Reading the interface between a nanobody and a response regulator

The target is a response regulator transcription factor from Chloroflexota, possibly a single domain of the protein.

Target sequence: MKKQLRVLIVDDQTRARQSLRALLATYNEIAVIQEAKNGLEALQRIDEYSPDVVFMDVRMPGLDGVNATQLIKQHAPRVKVIVLTMYPDYATGALASGADAFICKGDPPEKLLRTLEKITTDAPQASSGKN

Starting nanobody sequence: QVQLVESGGGSVQAGGSLRLSCAASGSISSIIAMAWFRQAPGKGREGVAVIVLFPYYTDAVKGRFTISQDNAKNTLYLQMNSLKPEDTAMYYCAAVTEDIEYFNPNDPSSYAYWGQGTQVTVSS

Folding the sequences together gives this model.
Amino acid sequence: MKKQLRVLIVDDQTRARQSLRALLATYNEIAVIQEAKNGLEALQRIDEYSPDVVFMDVRMPGLDGVNATQLIKQHAPRVKVIVLTMYPDYATGALASGADAFICKGDPPEKLLRTLEKITTDAPQASSGKN
Amino acid sequence: QVQLVESGGGSVQAGGSLRLSCAASGSISSIIAMAWFRQAPGKGREGVAVIVLFPYYTDAVKGRFTISQDNAKNTLYLQMNSLKPEDTAMYYCAAVTEDIEYFNPNDPSSYAYWGQGTQVTVSS
Repeated sequence: MKKQLRVLIVDDQTRARQSLRALLATYNEIAVIQEAKNGLEALQRIDEYSPDVVFMDVRMPGLDGVNATQLIKQHAPRVKVIVLTMYPDYATGALASGADAFICKGDPPEKLLRTLEKITTDAPQASSGKN
Repeated sequence: QVQLVESGGGSVQAGGSLRLSCAASGSISSIIAMAWFRQAPGKGREGVAVIVLFPYYTDAVKGRFTISQDNAKNTLYLQMNSLKPEDTAMYYCAAVTEDIEYFNPNDPSSYAYWGQGTQVTVSS
């Protein structure tokens, strides 16, 4: 059965969130799209909304995306985190923080959607075995 | 201003348990995170556990230590089970407030307020 995904977009830039929301809204796999403006707000959303996938920008004031990912992955390891940033040098740190994937914002939009499909269709871990 | 006072340290044999407490007072409504750090002789302060909205643990203590809060008492706890000689250190409670520009939960320099420390000694 194809999953109806709950997605959280985390980025402090309103235009970045709006652009990603518009792209994601075109895909039938996604049922709900929610937003957070910073890392602390992202943590609040984890328990309040139970997202399946988080798109996490790295560079944000306060709690940044690398540190937010680390906290999220230990708290809710079934949540998939895709780190999405203009800064390719963050790839090693993002994956070390537990991110399930890393995407540079300059990459083609098709890469984002293939990545989303890969991390949500290969792993029933988010939906199986948890009672 | 925030004041933090730790208690509950002591000596215990390996495999034993201790519970540390950190009472917070003063202008505590602005606190966004609290943490336990530890410092062994000749080493820098290292993170143990942090709670922002939910707990986070370093690998060295995950599964053995539990961080928790009692908001009614403004008290942070660290339950330490299956203690090892390597856990011997001065344990510090730390807090950060909402005015921080950049917050790295694992970096001691992110925390504005510190307690005096409580010694934990684990003998083999």

Residues are numbered sequentially along each chain, not by an antibody scheme. The target's site comprises a helical face (Leu40, Leu43, Gln44, Ile46, Asn67, Gln70, Leu71, Ile72, Gln74 and His75) and a loop from Pro61 to Asp64. The binder's CDR2 loop lies against the helices, while CDR3 meets the target loop and the adjoining helix. All structures and binding outcomes here are computed, not measured.

Briefly, what does Phe54Asn in the binder do to binding?

Prediction: It impairs it. In CDR2, Phe54 rests against target Leu43, Leu71, Ile72 and His75. With asparagine, no reliable binding arrangement emerges, perhaps because a small polar group cannot cover this mostly hydrophobic patch. The starting design remains the current lead.

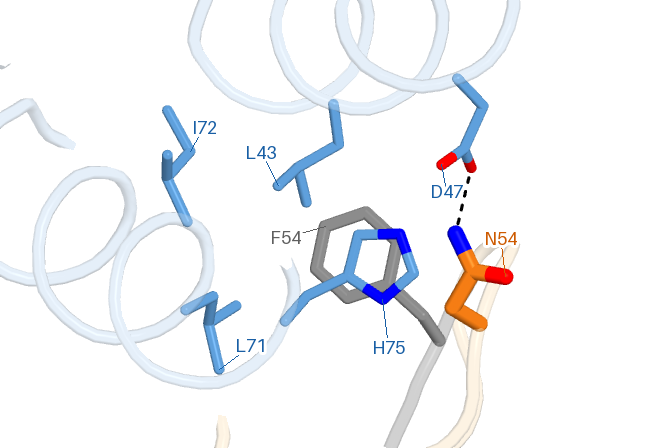
Phe54Asn, with the old side chain gray, the new one orange, and target Leu43, Asp47, Leu71, Ile72 and His75 blue. These views use one predicted model apiece and draw its polar contacts as dashes; the description keeps to bonds found in a majority of the models.

What is the likely effect of Tyr57Trp?

Prediction: Likely a loss in binding. Tyr57 of CDR2 touches target Gln74 and hydrogen-bonds to it through the backbone. The variant cannot be placed with confidence, so a poor fit of the larger ring is only a guess.

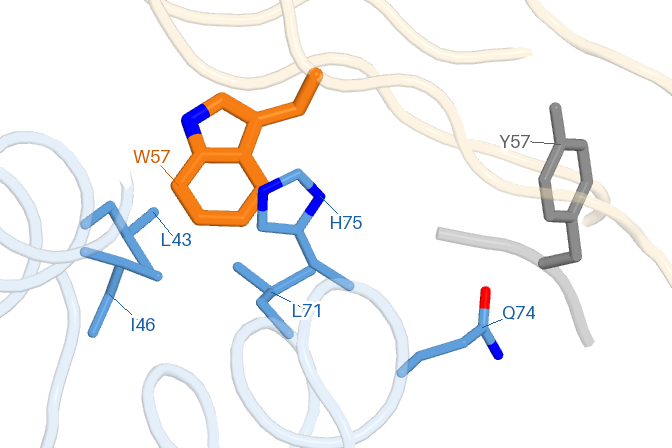
Tyr57Trp, laid onto the earlier design's pose, with target Leu71, Gln74 and His75.

Is binding stronger or weaker with Phe54His?

Prediction: Stronger. Histidine gives up the hydrophobic contacts but touches and hydrogen-bonds to target Asp47 and His75. Its polar ring may reach partners that the shorter asparagine cannot. Elsewhere, binder Tyr56 shifts its packing from target Gln70 to His75, binder Asn104 meets target Asn67, and some contacts with target Gln74 disappear. This variant becomes the current lead.

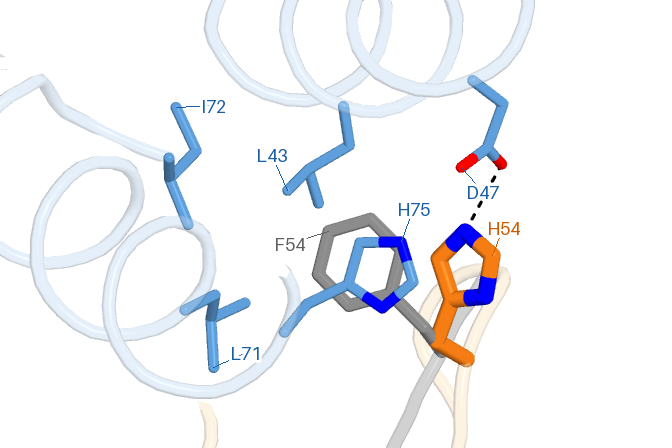
Phe54His with target Leu43, Asp47, Leu71, Ile72 and His75.

How would you characterise the outcome of Tyr56Asn?

Prediction: Greatly impaired binding. Tyr56 of CDR2 lies across target Leu71, Gln74 and His75, and the variant has no dependable docking position. Asparagine probably lacks the broad surface needed to span this stretch of helix.

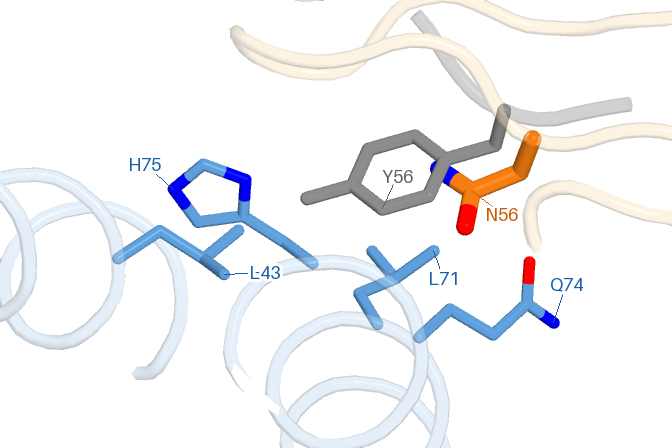
Tyr56Asn with target Leu43, Leu71, Gln74 and His75.

With Val52Thr + Leu53Val, would the binder hold the target more firmly?

Prediction: No, far less firmly. In CDR2, Val52 contacts target Leu43 and Leu71, and Leu53 contacts target Leu40, Leu43 and Gln44. No convincing complex emerges after the change. A hydroxyl among leucines could be costly, as could a shorter side chain, but this variant cannot separate the two.

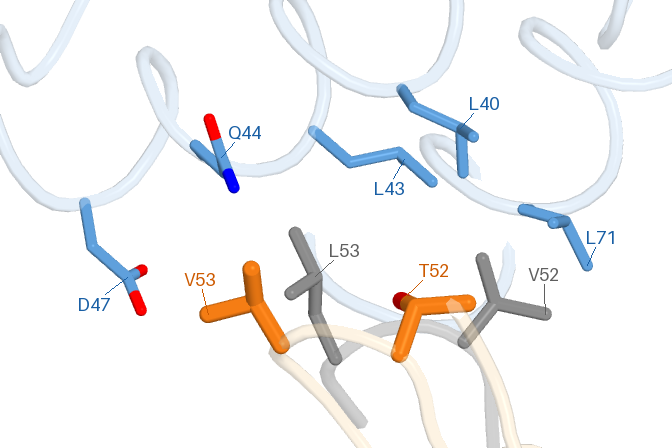
Val52Thr + Leu53Val with target Leu40, Leu43, Gln44 and Leu71.

Could you tell me whether Phe103Gly + Pro105Trp improves affinity?

Prediction: No, affinity drops sharply. In CDR3, Phe103 forms a backbone-to-backbone hydrogen bond with target Gly62 and touches target Leu63, while Pro105 sits against target Leu63 and Asn67. The variant's placement is uncertain. Adding glycine and removing proline may loosen the loop, and tryptophan may crowd it, but neither replacement can be blamed alone.

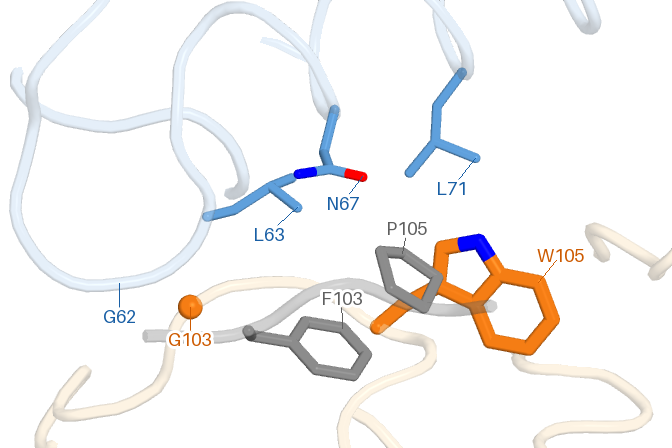
Phe103Gly + Pro105Trp with target Gly62, Leu63, Asn67 and Leu71.

In brief, how does Glu101Arg affect binding?

Prediction: It impairs it. Either residue at this CDR3 position makes the same backbone hydrogen bond with target Gly62. The charge reversal may matter, but the contacts do not explain the loss.

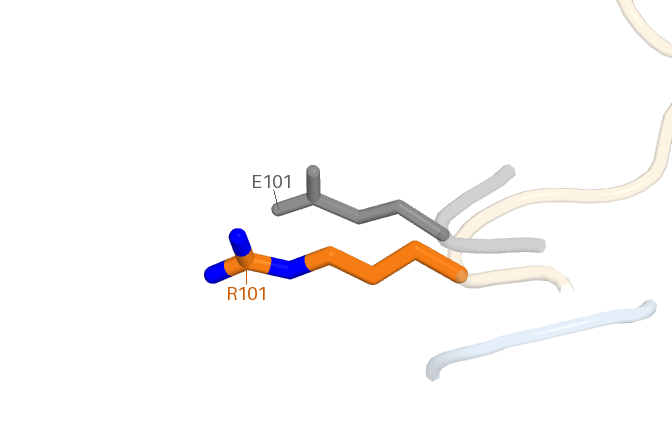
Glu101Arg, with no target residue close enough to be drawn.

What is Tyr102Phe likely to do?

Prediction: Likely no real change in binding. Tyr102 of CDR3 leans on target Asp64 and hydrogen-bonds to it and to Asn67. Phenylalanine touches target Pro61 instead, and binder Tyr57 regains its backbone bond to target Gln74. The lost bonds seem dispensable or compensated. The current lead keeps tyrosine.

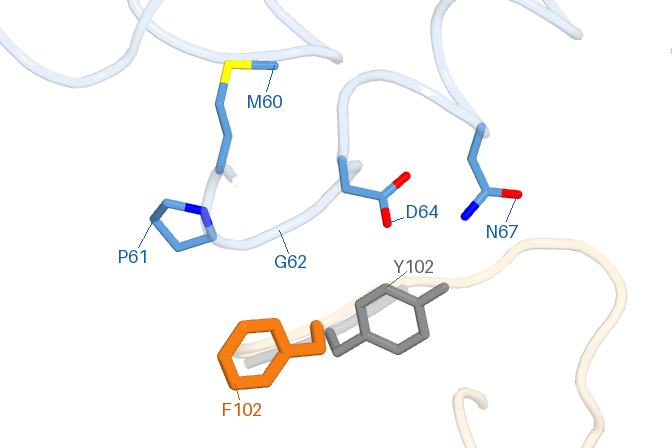
Tyr102Phe with target Pro61, Gly62, Asp64 and Asn67.

Which word fits binding with His54Lys, stronger or weaker?

Prediction: Weaker, by a wide margin. His54 bonds to target Asp47 and His75, whereas the lysine variant finds no well-defined position. Although lysine could in principle pair with aspartate, a flexible charged chain appears to be a poor substitute for a ring.

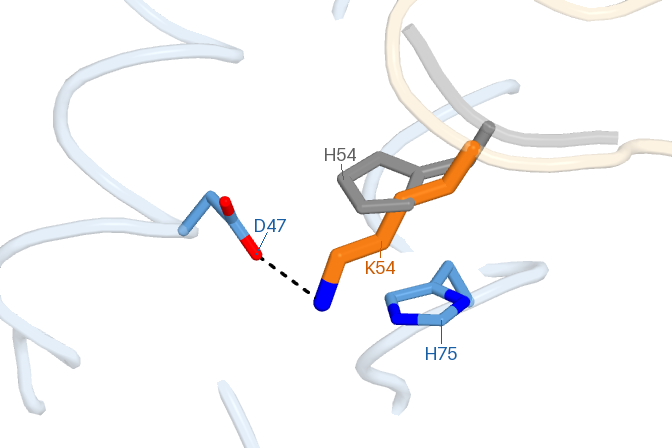
His54Lys with target Asp47 and His75.

How would you describe the outcome of Leu53Val alone?

Prediction: Greatly improved binding. Valine keeps the contacts with target Leu43 and Gln44 and drops the one with Leu40. Binder Tyr56 gains a hydrogen bond to the backbone of target Leu71, and the backbone of binder Phe103 gains one to target Asn67. Meanwhile binder Val52 leaves target Leu43, and binder Tyr102 loses its bond to target Asp64. The compact side chain may let the loops settle more favorably.

The result also suggests that Val52Thr, alone or in combination, caused the earlier pair's loss. The current lead now carries Leu53Val + Phe54His.

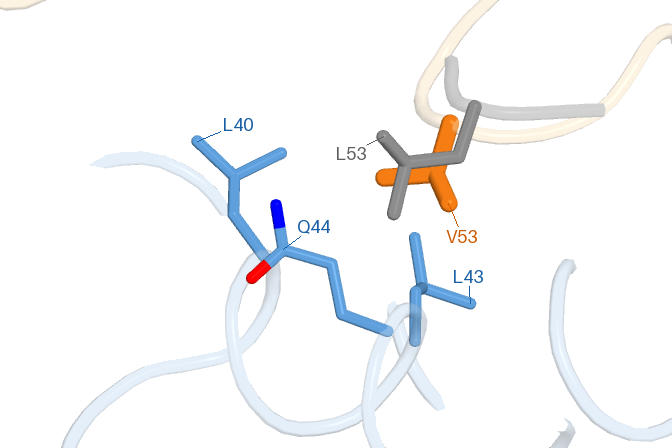
Leu53Val with target Leu40, Leu43 and Gln44.

Would His54Phe + Asn106Val give a firmer hold on the target?

Prediction: Yes, a firmer one. In the current lead, His54 contacts only target His75, while the restored phenylalanine also reaches target Leu43, Ile46, Leu71 and Ile72. In CDR3, Asn106 only grazes target Gln70, and valine has no lasting contact. Binder Val52 returns to target Leu43, binder Tyr56 turns from target His75 toward Gln70, and the hydrogen bonds gained with Leu53Val disappear.

Fuller hydrophobic coverage may help, but histidine scored above phenylalanine earlier and neither replacement is tested alone in this background, so the credit is unresolved. Both are carried forward.

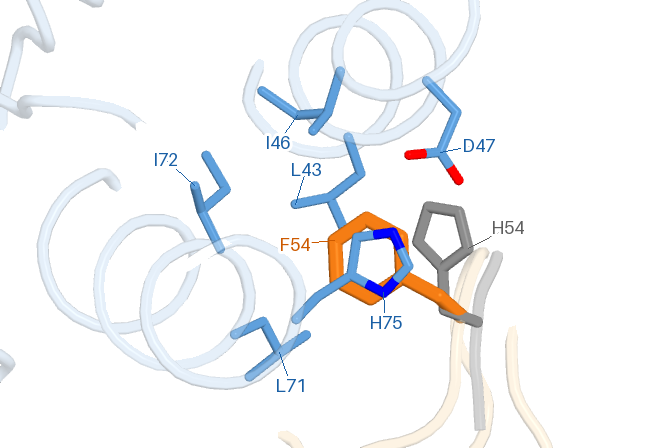
His54Phe with target Leu43, Ile46, Leu71, Ile72 and His75.

Could you say whether Tyr57Trp improves the affinity of this lead?

Prediction: No, affinity drops steeply. The backbone bond to target Gln74 survives, although binder framework residue Lys62 loses contact with that glutamine. So small a change hardly explains the size of the loss, but tryptophan is disfavored in both backgrounds.

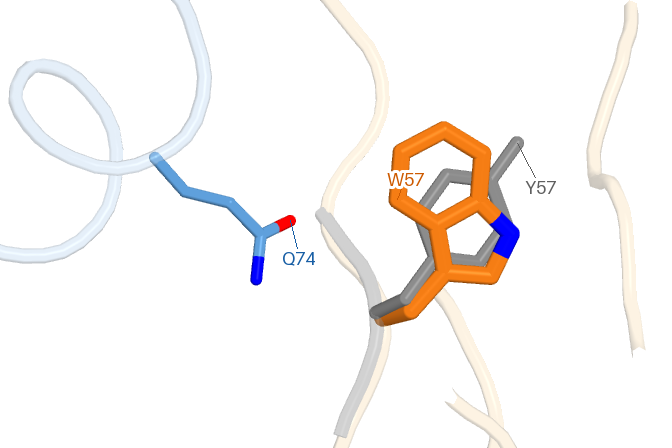
Tyr57Trp with target Gln74.

Briefly, what does Phe54Val do to binding?

Prediction: It impairs it severely. Valine retains only target His75, losing Leu43, Ile46, Leu71 and Ile72. Hydrophobicity alone seems insufficient without the reach of a ring.

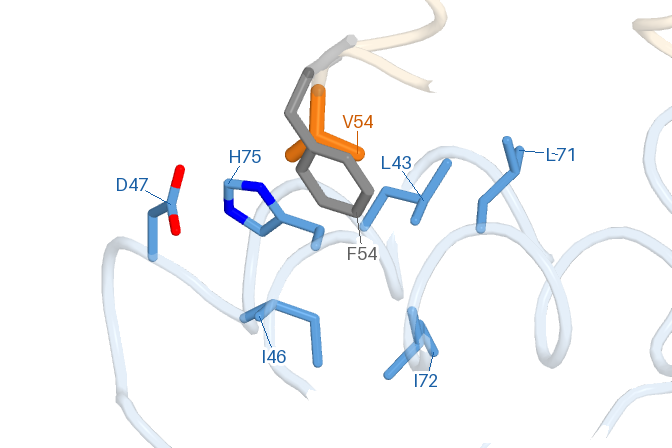
Phe54Val with target Leu43, Ile46, Leu71, Ile72 and His75.

What is the likely effect of Val52Phe?

Prediction: Likely a large loss in binding. Phenylalanine keeps valine's contacts with target Leu43 and Leu71 and adds Leu40 and Leu63, so lost contacts are not the explanation. The ring may be too bulky for this space.

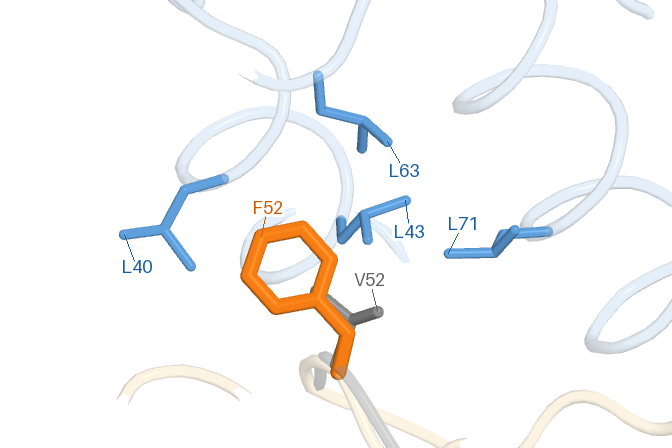
Val52Phe with target Leu40, Leu43, Leu63 and Leu71.

Does Val53Thr make binding stronger or weaker?

Prediction: Weaker. Threonine resembles valine in shape and touches the same target residues, Leu43 and Gln44. The likely cost is shielding a hydroxyl from water beside a leucine, with no new hydrogen bond to the target in return.

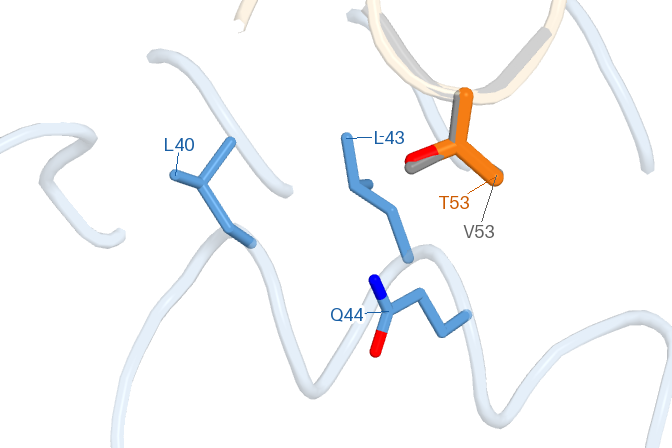
Val53Thr with target Leu40, Leu43 and Gln44.

The best design overall carries Leu53Val + Asn106Val, with position 54 back at phenylalanine. It is predicted to bind far better than the start, and its interface is modelled with confidence.

Final sequence: QVQLVESGGGSVQAGGSLRLSCAASGSISSIIAMAWFRQAPGKGREGVAVIVVFPYYTDAVKGRFTISQDNAKNTLYLQMNSLKPEDTAMYYCAAVTEDIEYFNPVDPSSYAYWGQGTQVTVSS

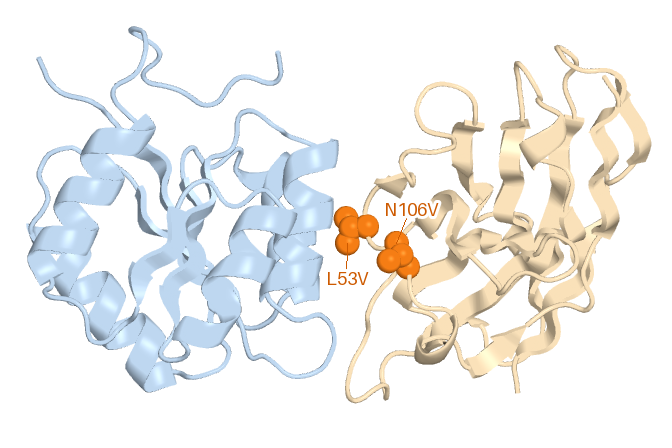
The final complex, with the target pale blue, the binder pale orange, and side chains that differ from the start as orange spheres.

Against this target, the predictions favor a CDR2 that fits closely over target Leu43 and Leu71. That means compact, nonpolar valines at binder positions 52 and 53, tyrosines at 56 and 57 near target Gln74, and a ring at 54. Phenylalanine there covers the hydrophobic patch, while histidine offers a polar alternative. In CDR3, they favor keeping Glu101 and Phe103, whose backbones bond to target Gly62, and Pro105 against target Leu63, Asn67 and Leu71. Binder position 102 accepts tyrosine or phenylalanine, and 106 needs no steady contact.

The predictions disfavor threonine at binder position 53 and probably at 52, phenylalanine at 52, small or flexible side chains at 54, asparagine at 56, tryptophan at 57, arginine at 101, and the combination Phe103Gly + Pro105Trp.